The target is single-stranded DNA-binding protein.

Target sequence: MSGSLNKVQLIGRLGADPEIKQMVNGKNVARLSVATSQSWKDKSTGERKEKTEWHRVVIFNEGLVNIVQQYLKKGANVYLEGQLSTRKWKDEKSGQDKYSTEVVLQGYNSSLTMLGGKNNPNNSNEASQEKSSLPNDQMSQDNSDLDDEIPF

Starting binder sequence: SFLARYGVSPNPAANQAFYDIYHLWFDGASRREVQDLLDEVRRFPDSEDVRYLRRMLEEMIAEIDRNQ

Predicted structure:
Amino acid sequence: MSGSLNKVQLIGRLGADPEIKQMVNGKNVARLSVATSQSWKDKSTGERKEKTEWHRVVIFNEGLVNIVQQYLKKGANVYLEGQLSTRKWKDEKSGQDKYSTEVVLQGYNSSLTMLGGKNNPNNSNEASQEKSSLPNDQMSQDNSDLDDEIPF
Amino acid sequence: SFLARYGVSPNPAANQAFYDIYHLWFDGASRREVQDLLDEVRRFPDSEDVRYLRRMLEEMIAEIDRNQ
Repeated sequence: MSGSLNKVQLIGRLGADPEIKQMVNGKNVARLSVATSQSWKDKSTGERKEKTEWHRVVIFNEGLVNIVQQYLKKGANVYLEGQLSTRKWKDEKSGQDKYSTEVVLQGYNSSLTMLGGKNNPNNSNEASQEKSSLPNDQMSQDNSDLDDEIPF
Repeated sequence: SFLARYGVSPNPAANQAFYDIYHLWFDGASRREVQDLLDEVRRFPDSEDVRYLRRMLEEMIAEIDRNQ
């Protein structure tokens, strides 16, 4: 064995509808923007703080692309497994090499699972536990506010 | 080929080239950028995955030429 591991696991929400494009070989590729958030209370001010990280996700696995195409849209909650890949490209303005890092879902080592499955205002898991304070159309904030305050 | 079947190759250079093809295609590359990658891939040791990559790049060039 080589003694290395390249595996990424994320739970987050889509910040935009998936981009799907058919490659010249007839296969579709999907691109996602996934947000993960952390929140805490600032000891010095007592105010709630939040940090959101944005992750670029690329999906080559044909079965997963079909799921994305049929079911995923902005605000969807997902669990995914993939690997980090870094693309080198040249910035035309600066003439410098630039790097973009993506989470890539390809081959048998990738997975994508929809969580909850309800991301619209009137689509809730009628358990009345999680979506009671969703304000309606602020997608980037919904997951951080509710999860911390759910009593159970 | 492994790329055609699984989207991944045991050849690291072929994997990198496949990833580069995705970016060229998805982001709307120029003919020159696609040709440069094709020239690079032509220097790879021959394999089914490398031939698959060449076919993709050649088809991308043909599509660009058809749309001009």

The structures and binding effects here are all model predictions, so experiments might show something different.

Trial 1 makes three edits to the starting binder: Y6->F, Y22->L and E59->D. In the binder, loop residue Y6 only grazes the target's G107 and Y108, and E59 in helix 3 rests against target V24. Y22, in helix 1, lies across the target's V29, V58 and F60 and hydrogen bonds to its R31. This variant is likely to bind less avidly than the parent sequence, so it is dropped. It has no reliable modelled placement, which leaves no new contacts to inspect. I suspect Y22->L, since leucine has neither the broad ring nor the hydroxyl, but the three edits can't be separated here.

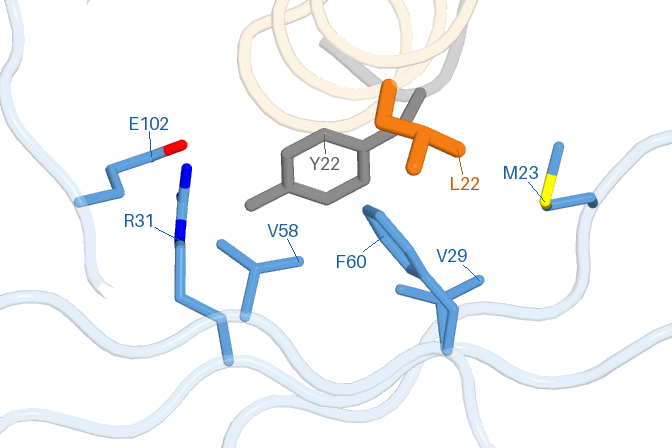
The binder's Y22->L edit near target V29, R31, V58 and F60, with the old side chain in gray, the new one in orange and target residues in blue. Each close-up shows one of several predicted models, with close polar atoms joined by dashes; the text follows the consensus of the predictions, so the two can differ.

Trial 2 combines Y19->W, M56->Y and E59->M. The binder's Y19, in helix 1, touches target F60, S85 and V104 and hydrogen bonds to E102. In helix 3, M56 sits against target N25 and E59 against V24. The variant is predicted to perform on par with the parent sequence, which stays in place.

The binder shifts on the target. W19 keeps F60 and V104 but gives up S85 and the E102 bond, and the binder's F18 comes off F60. Meanwhile Y56 reaches target V24, N25 and F152, and M59 stays on V24. Extra contact from helix 3 may be offsetting the losses along helix 1.

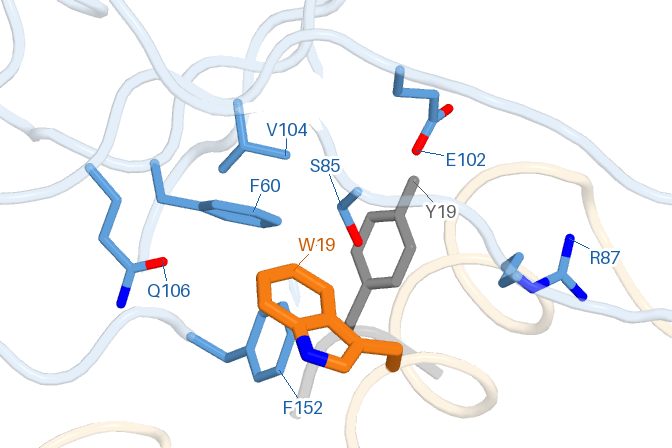
The binder's Y19->W edit, with target F60, S85, E102 and V104 among the residues drawn.

For trial 3, let's talk about A4->W, Y6->L and Y22->L. The backbone of the binder's loop residue A4 hydrogen bonds to target K27, Y6 brushes target G107 and Y108, and Y22 covers the target's V29, V58 and F60 while bonding to R31. Together the edits hurt predicted binding badly and are discarded. Again, no trustworthy complex emerges. Sharing Y22->L with trial 1 adds to my suspicion of that edit, though the larger drop suggests the loop changes matter too.

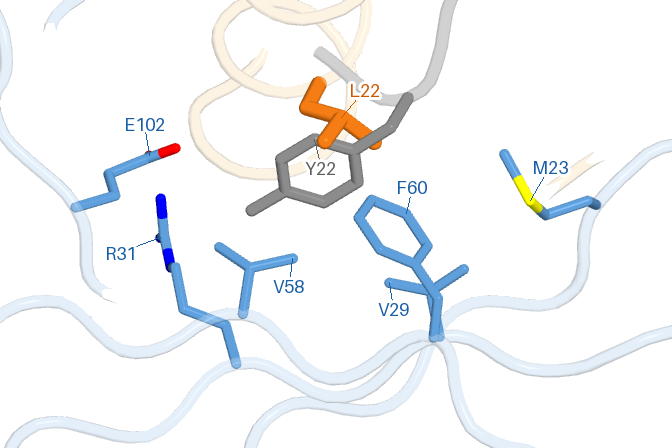
The binder's Y22->L edit beside target M23, V29, R31, V58, F60 and E102.

Trial 4 tries V8->G, H23->R and M60->L. The binder's V8 lies against the target loop at Q106 and G107. Its H23, in helix 1, leans on target R87 and hydrogen bonds to E102, and its M60, in helix 3, touches target V24. I'd call this set a big loser for predicted binding, and the parent sequence stands. The variant can't be placed with any certainty. Arginine at 23 would put a positive charge beside the target's R87, and glycine at 8 removes a side chain while loosening the loop, so either could contribute.

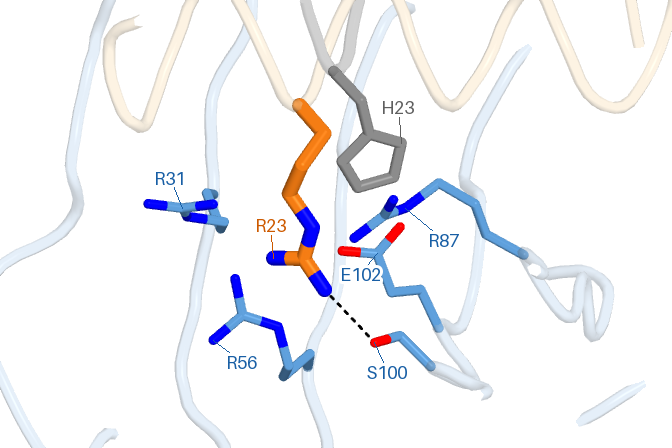
The binder's H23->R edit, with target R31, R87 and E102 among the residues drawn.

Trial 5 is Y22->R alone, replacing the binder tyrosine that spans target V29, V58 and F60 and bonds to R31. The variant is predicted to bind far worse and is rejected. It has no dependable binding geometry, and this time a single edit is responsible. Arginine probably brings charge onto a hydrophobic patch, next to the target's already positive R31. The leucine variants also fare poorly, which fits a site that wants a flat ring with a polar tip rather than just something greasy.

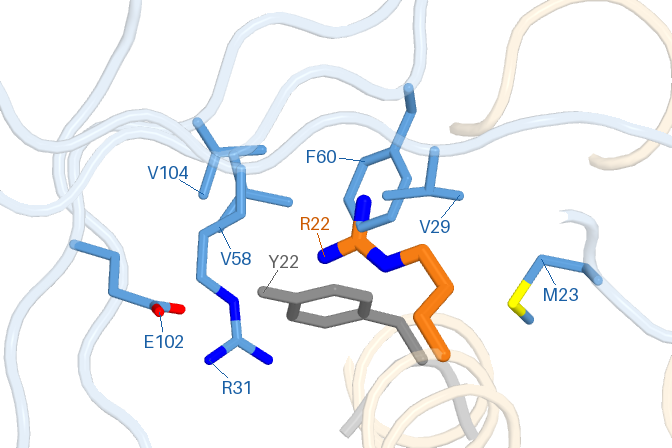
The binder's Y22->R edit, laid onto the earlier design's pose, near target V29, R31, V58 and F60.

Trial 6 is F26->W. The binder's F26, one turn along helix 1 from Y22, rests on target K21, V29 and R31. This variant is likely to bind much more avidly than the parent sequence, and it becomes the new parent.

W26 keeps those contacts and extends to target E19 and I20. Long charged side chains such as lysine and arginine have hydrocarbon stems that an aromatic ring can lie against, and the larger indole probably covers more of this strand surface. Nearby, the target's R87 gains a hydrogen bond from binder H23 and a salt bridge from binder D27, while binder W25 loses its backbone bond to K21. Some of the benefit may therefore come from how the whole helix settles.

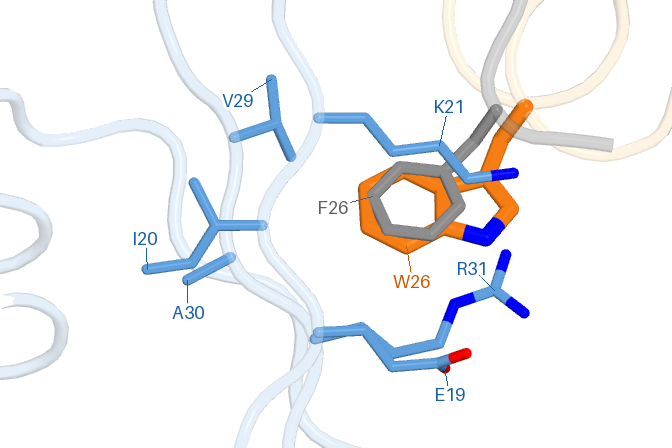
The binder's F26->W edit alongside target E19, I20, K21, V29 and R31.

Trial 7 makes A62->E in helix 3 of the binder, where the alanine has no lasting contact with the target. The variant is expected to perform on par with the parent sequence and isn't kept. The glutamate finds no partner either, which probably explains the flat result. The bond from binder H23 to target R87 drops out with no evident cost.

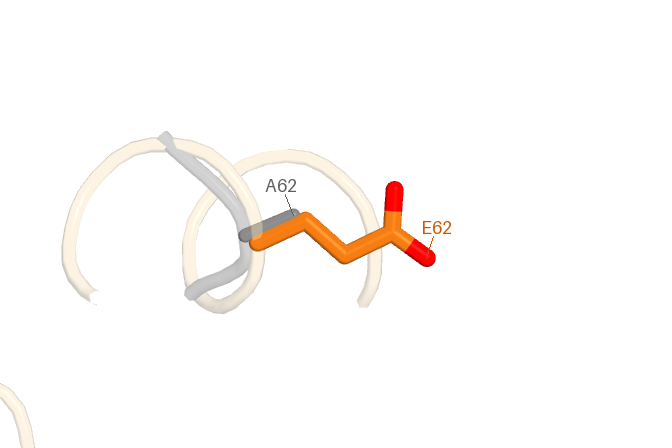
The binder's A62->E edit, with no target residue close enough to be drawn.

For trial 8, let's talk about R5->E, Y6->P and E59->R. In the binder's opening loop, R5 only skims target K27, and Y6 has no consistent contact in the current parent. E59 in helix 3 rests on target V24. The set helps predicted binding, and all three edits join W26 in the parent sequence.

E5 now lies against target G107 and hydrogen bonds to its backbone. P6 sits against target K27 and makes a backbone hydrogen bond to Q106. In exchange, binder A4 loses its bond to K27 and binder V8 leaves G107. R59 touches V24 just as the glutamate did. My reading is that proline stiffens the loop while glutamate offers an acceptor to the target backbone and removes a positive charge near K27. No edit is tested alone, though, so the credit belongs to the set.

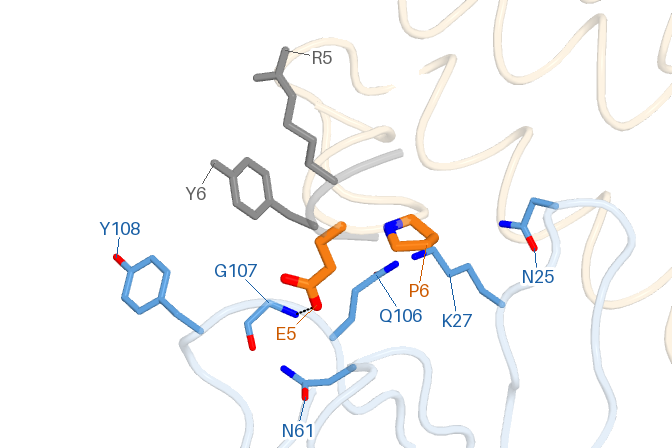
The binder's R5->E and Y6->P edits, with target K27, Q106 and G107 among the residues drawn.

Trial 9 applies A62->E to this updated parent, where the binder's A62 still doesn't engage the target. I'd call it neutral for predicted binding, and the alanine stays. E62 again makes no lasting contact, so the position looks indifferent to this swap in both backgrounds.

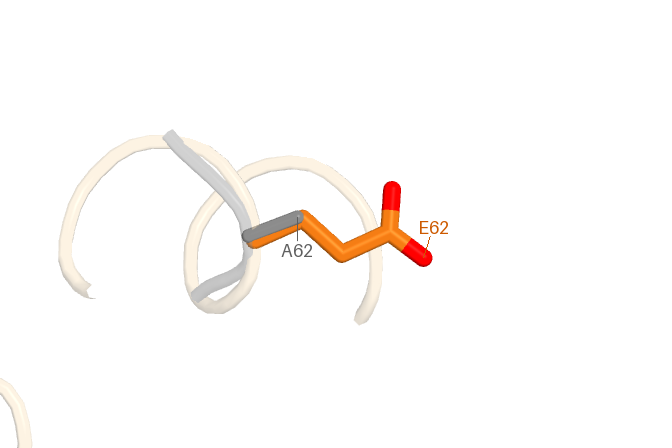
The binder's A62->E edit, with no target residue within drawing range.

Trial 10 is E33->Q, at a binder position in helix 2 with no regular target contact. The variant is predicted to bind about as well as the parent sequence and isn't adopted. Q33 also stays clear of the target, so the lost negative charge is presumably too remote to matter.

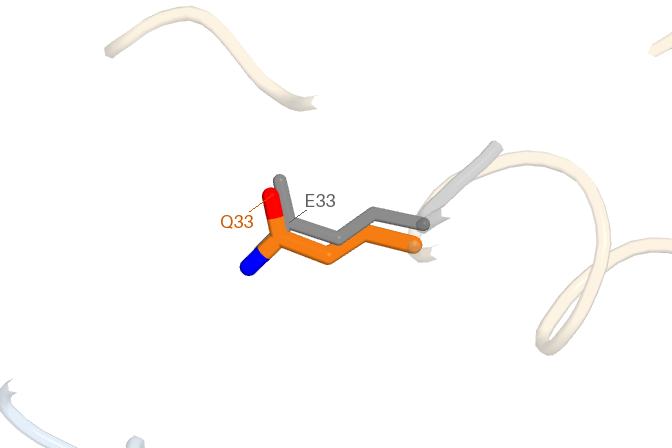
The binder's E33->Q edit, with no target residue near enough to show.

Trial 11 combines two reversions, E5->R and W26->F, with E63->Y. The binder's E5 holds target G107. Its W26 covers target E19, I20, K21, V29 and R31, and in this parent also makes a backbone bond to K21. E63, in helix 3, has no persistent contact. The variant is likely to bind far less avidly, so the parent sequence is unchanged.

Neither R5 nor Y63 engages the target, and F26 loses I20 and the K21 bond. Binder G7 loses its backbone bond to target Q106. Target R87 gains a salt bridge with binder D20 but loses its polar links to H23 and D27. This largely mirrors trial 6, so I infer that the smaller ring is costly, with the loop reversion possibly adding to the damage.

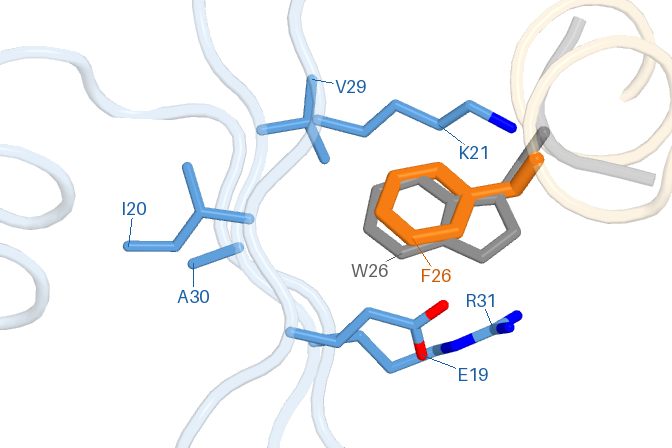
The binder's W26->F edit alongside target E19, I20, K21, V29 and R31.

Trial 12 takes E63->Y by itself, replacing a binder glutamate that stays off the target. In the predictions it performs on par with the parent sequence, and it isn't retained. Y63 forms no lasting contact. The salt bridge from binder D27 to target R31 disappears, for no obvious reason. This result points to the two reversions as the source of the drop in trial 11.

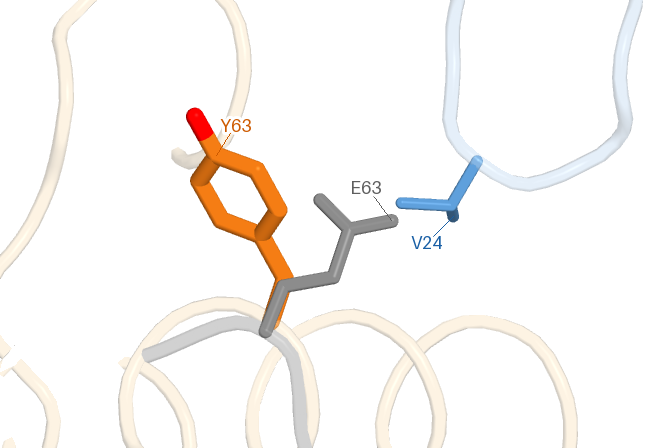
The binder's E63->Y edit, with target V24 drawn.

For trial 13, let's talk about F18->Q, R32->M and E63->Q. The binder's F18, in helix 1, nestles against target M23 and F60, while R32 in helix 2 and E63 in helix 3 have no regular target partners. The combination hurts predicted binding severely and is dropped.

None of the new side chains engages the target. Binder E5 and P6 move onto target F60, P6 and V8 lose their links to Q106, and binder Y52 no longer lies against target N25. Plausibly, removing the ring uncovers a hydrophobic spot and the loop slides over to fill it. F18->Q is my main suspect as the only edit at the interface, although it isn't isolated.

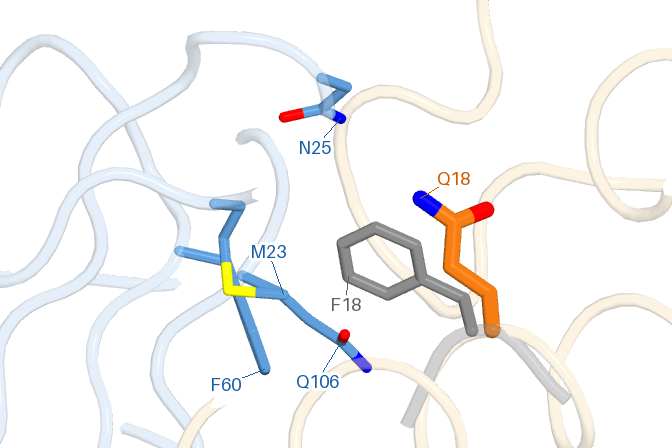
The binder's F18->Q edit near target M23, N25, F60 and Q106.

Trial 14 is A29->G, in the binder loop after helix 1, where the alanine has no sustained target contact. I'd call it neutral for predicted binding, so A29 remains. The glycine doesn't engage the target either. Binder E5 picks up a hydrogen bond to target N61, but that brings no apparent benefit.

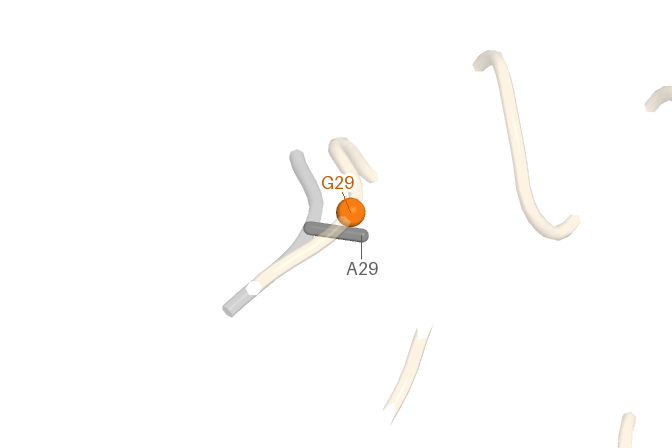
The binder's A29->G edit, with no target residue close enough to appear.

Trial 15 is F44->M, in the binder loop ahead of helix 3, another position without a stable target contact. The variant is computed to bind about as well, and the parent sequence is kept. M44 stays off the target too. As in trial 12, the salt bridge from binder D27 to target R31 vanishes without a clear penalty, suggesting it is dispensable.

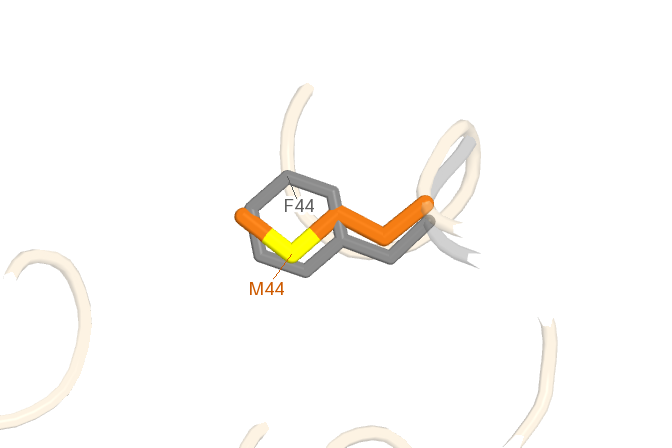
The binder's F44->M edit, with no target residue near enough to be drawn.

Trial 16 combines E5->A, H23->R and W26->M. The binder's E5 bonds to the backbone of target G107, H23 bonds to target R87 and E102, and W26 spreads over target E19, I20, K21, V29 and R31. This variant is likely to bind far less avidly than the parent sequence and is discarded. No credible placement is found for it. Alanine can't make the side-chain hydrogen bond, arginine may repel R87, and methionine lacks the indole's broad face, but their shares of the loss are unknown.

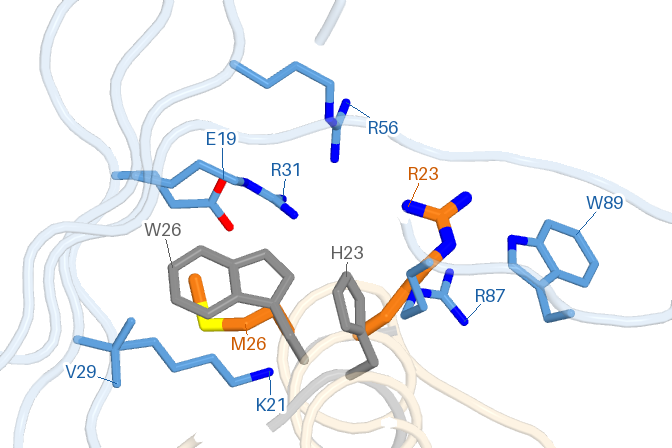
The binder's W26->M and H23->R edits, with target E19, K21, V29, R31 and R87 among the residues drawn.

The best design overall is the one from trial 8, carrying R5->E, Y6->P, F26->W and E59->R. It is predicted to bind far better than the starting binder, with a confidently modelled interface.

Final binder sequence: SFLAEPGVSPNPAANQAFYDIYHLWWDGASRREVQDLLDEVRRFPDSEDVRYLRRMLERMIAEIDRNQ

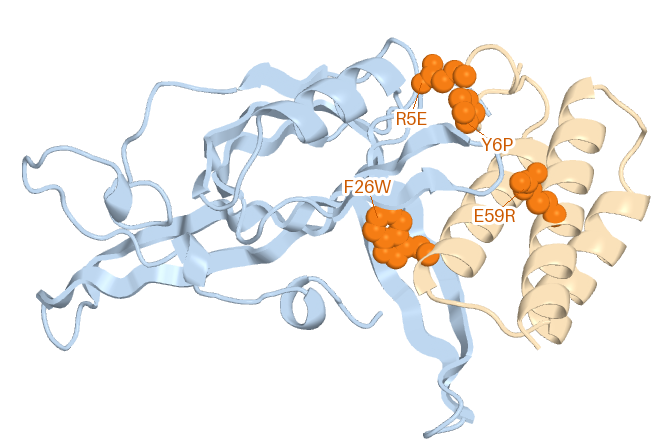
The whole final complex, with the target in pale blue, the binder in pale orange and side chains that differ from the start as orange spheres.

For this target, the predictions favor an aromatic face on the binder's helix 1. The clearest preferences are tryptophan at 26, covering the target from E19 to K21 plus V29 and R31, and tyrosine at 22, covering V29, V58 and F60 while bonding to R31. Binder F18 and Y19 also surround target F60, and W25 lies along target Q22 to V24, though their individual importance is less certain. On the polar edge, the favored design has H23 between target R87 and E102, with D27 near R31 and R87.

On the flanks, the predictions favor E5 and P6 in the binder loop that meets target K27, Q106 and G107, at least when introduced with R59. Binder Y52, M56, R59 and M60 cover target V24 and N25, and position 59 seems to accept varied long side chains.

Avoid arginine at binder position 22 and smaller side chains at 26. Leucine at 22, glutamine at 18 and arginine at 23 also look risky, though they are seen only in combinations. The single edits tried at binder positions 29, 33, 44, 62 and 63, outside the contact surface, offer no predicted gain.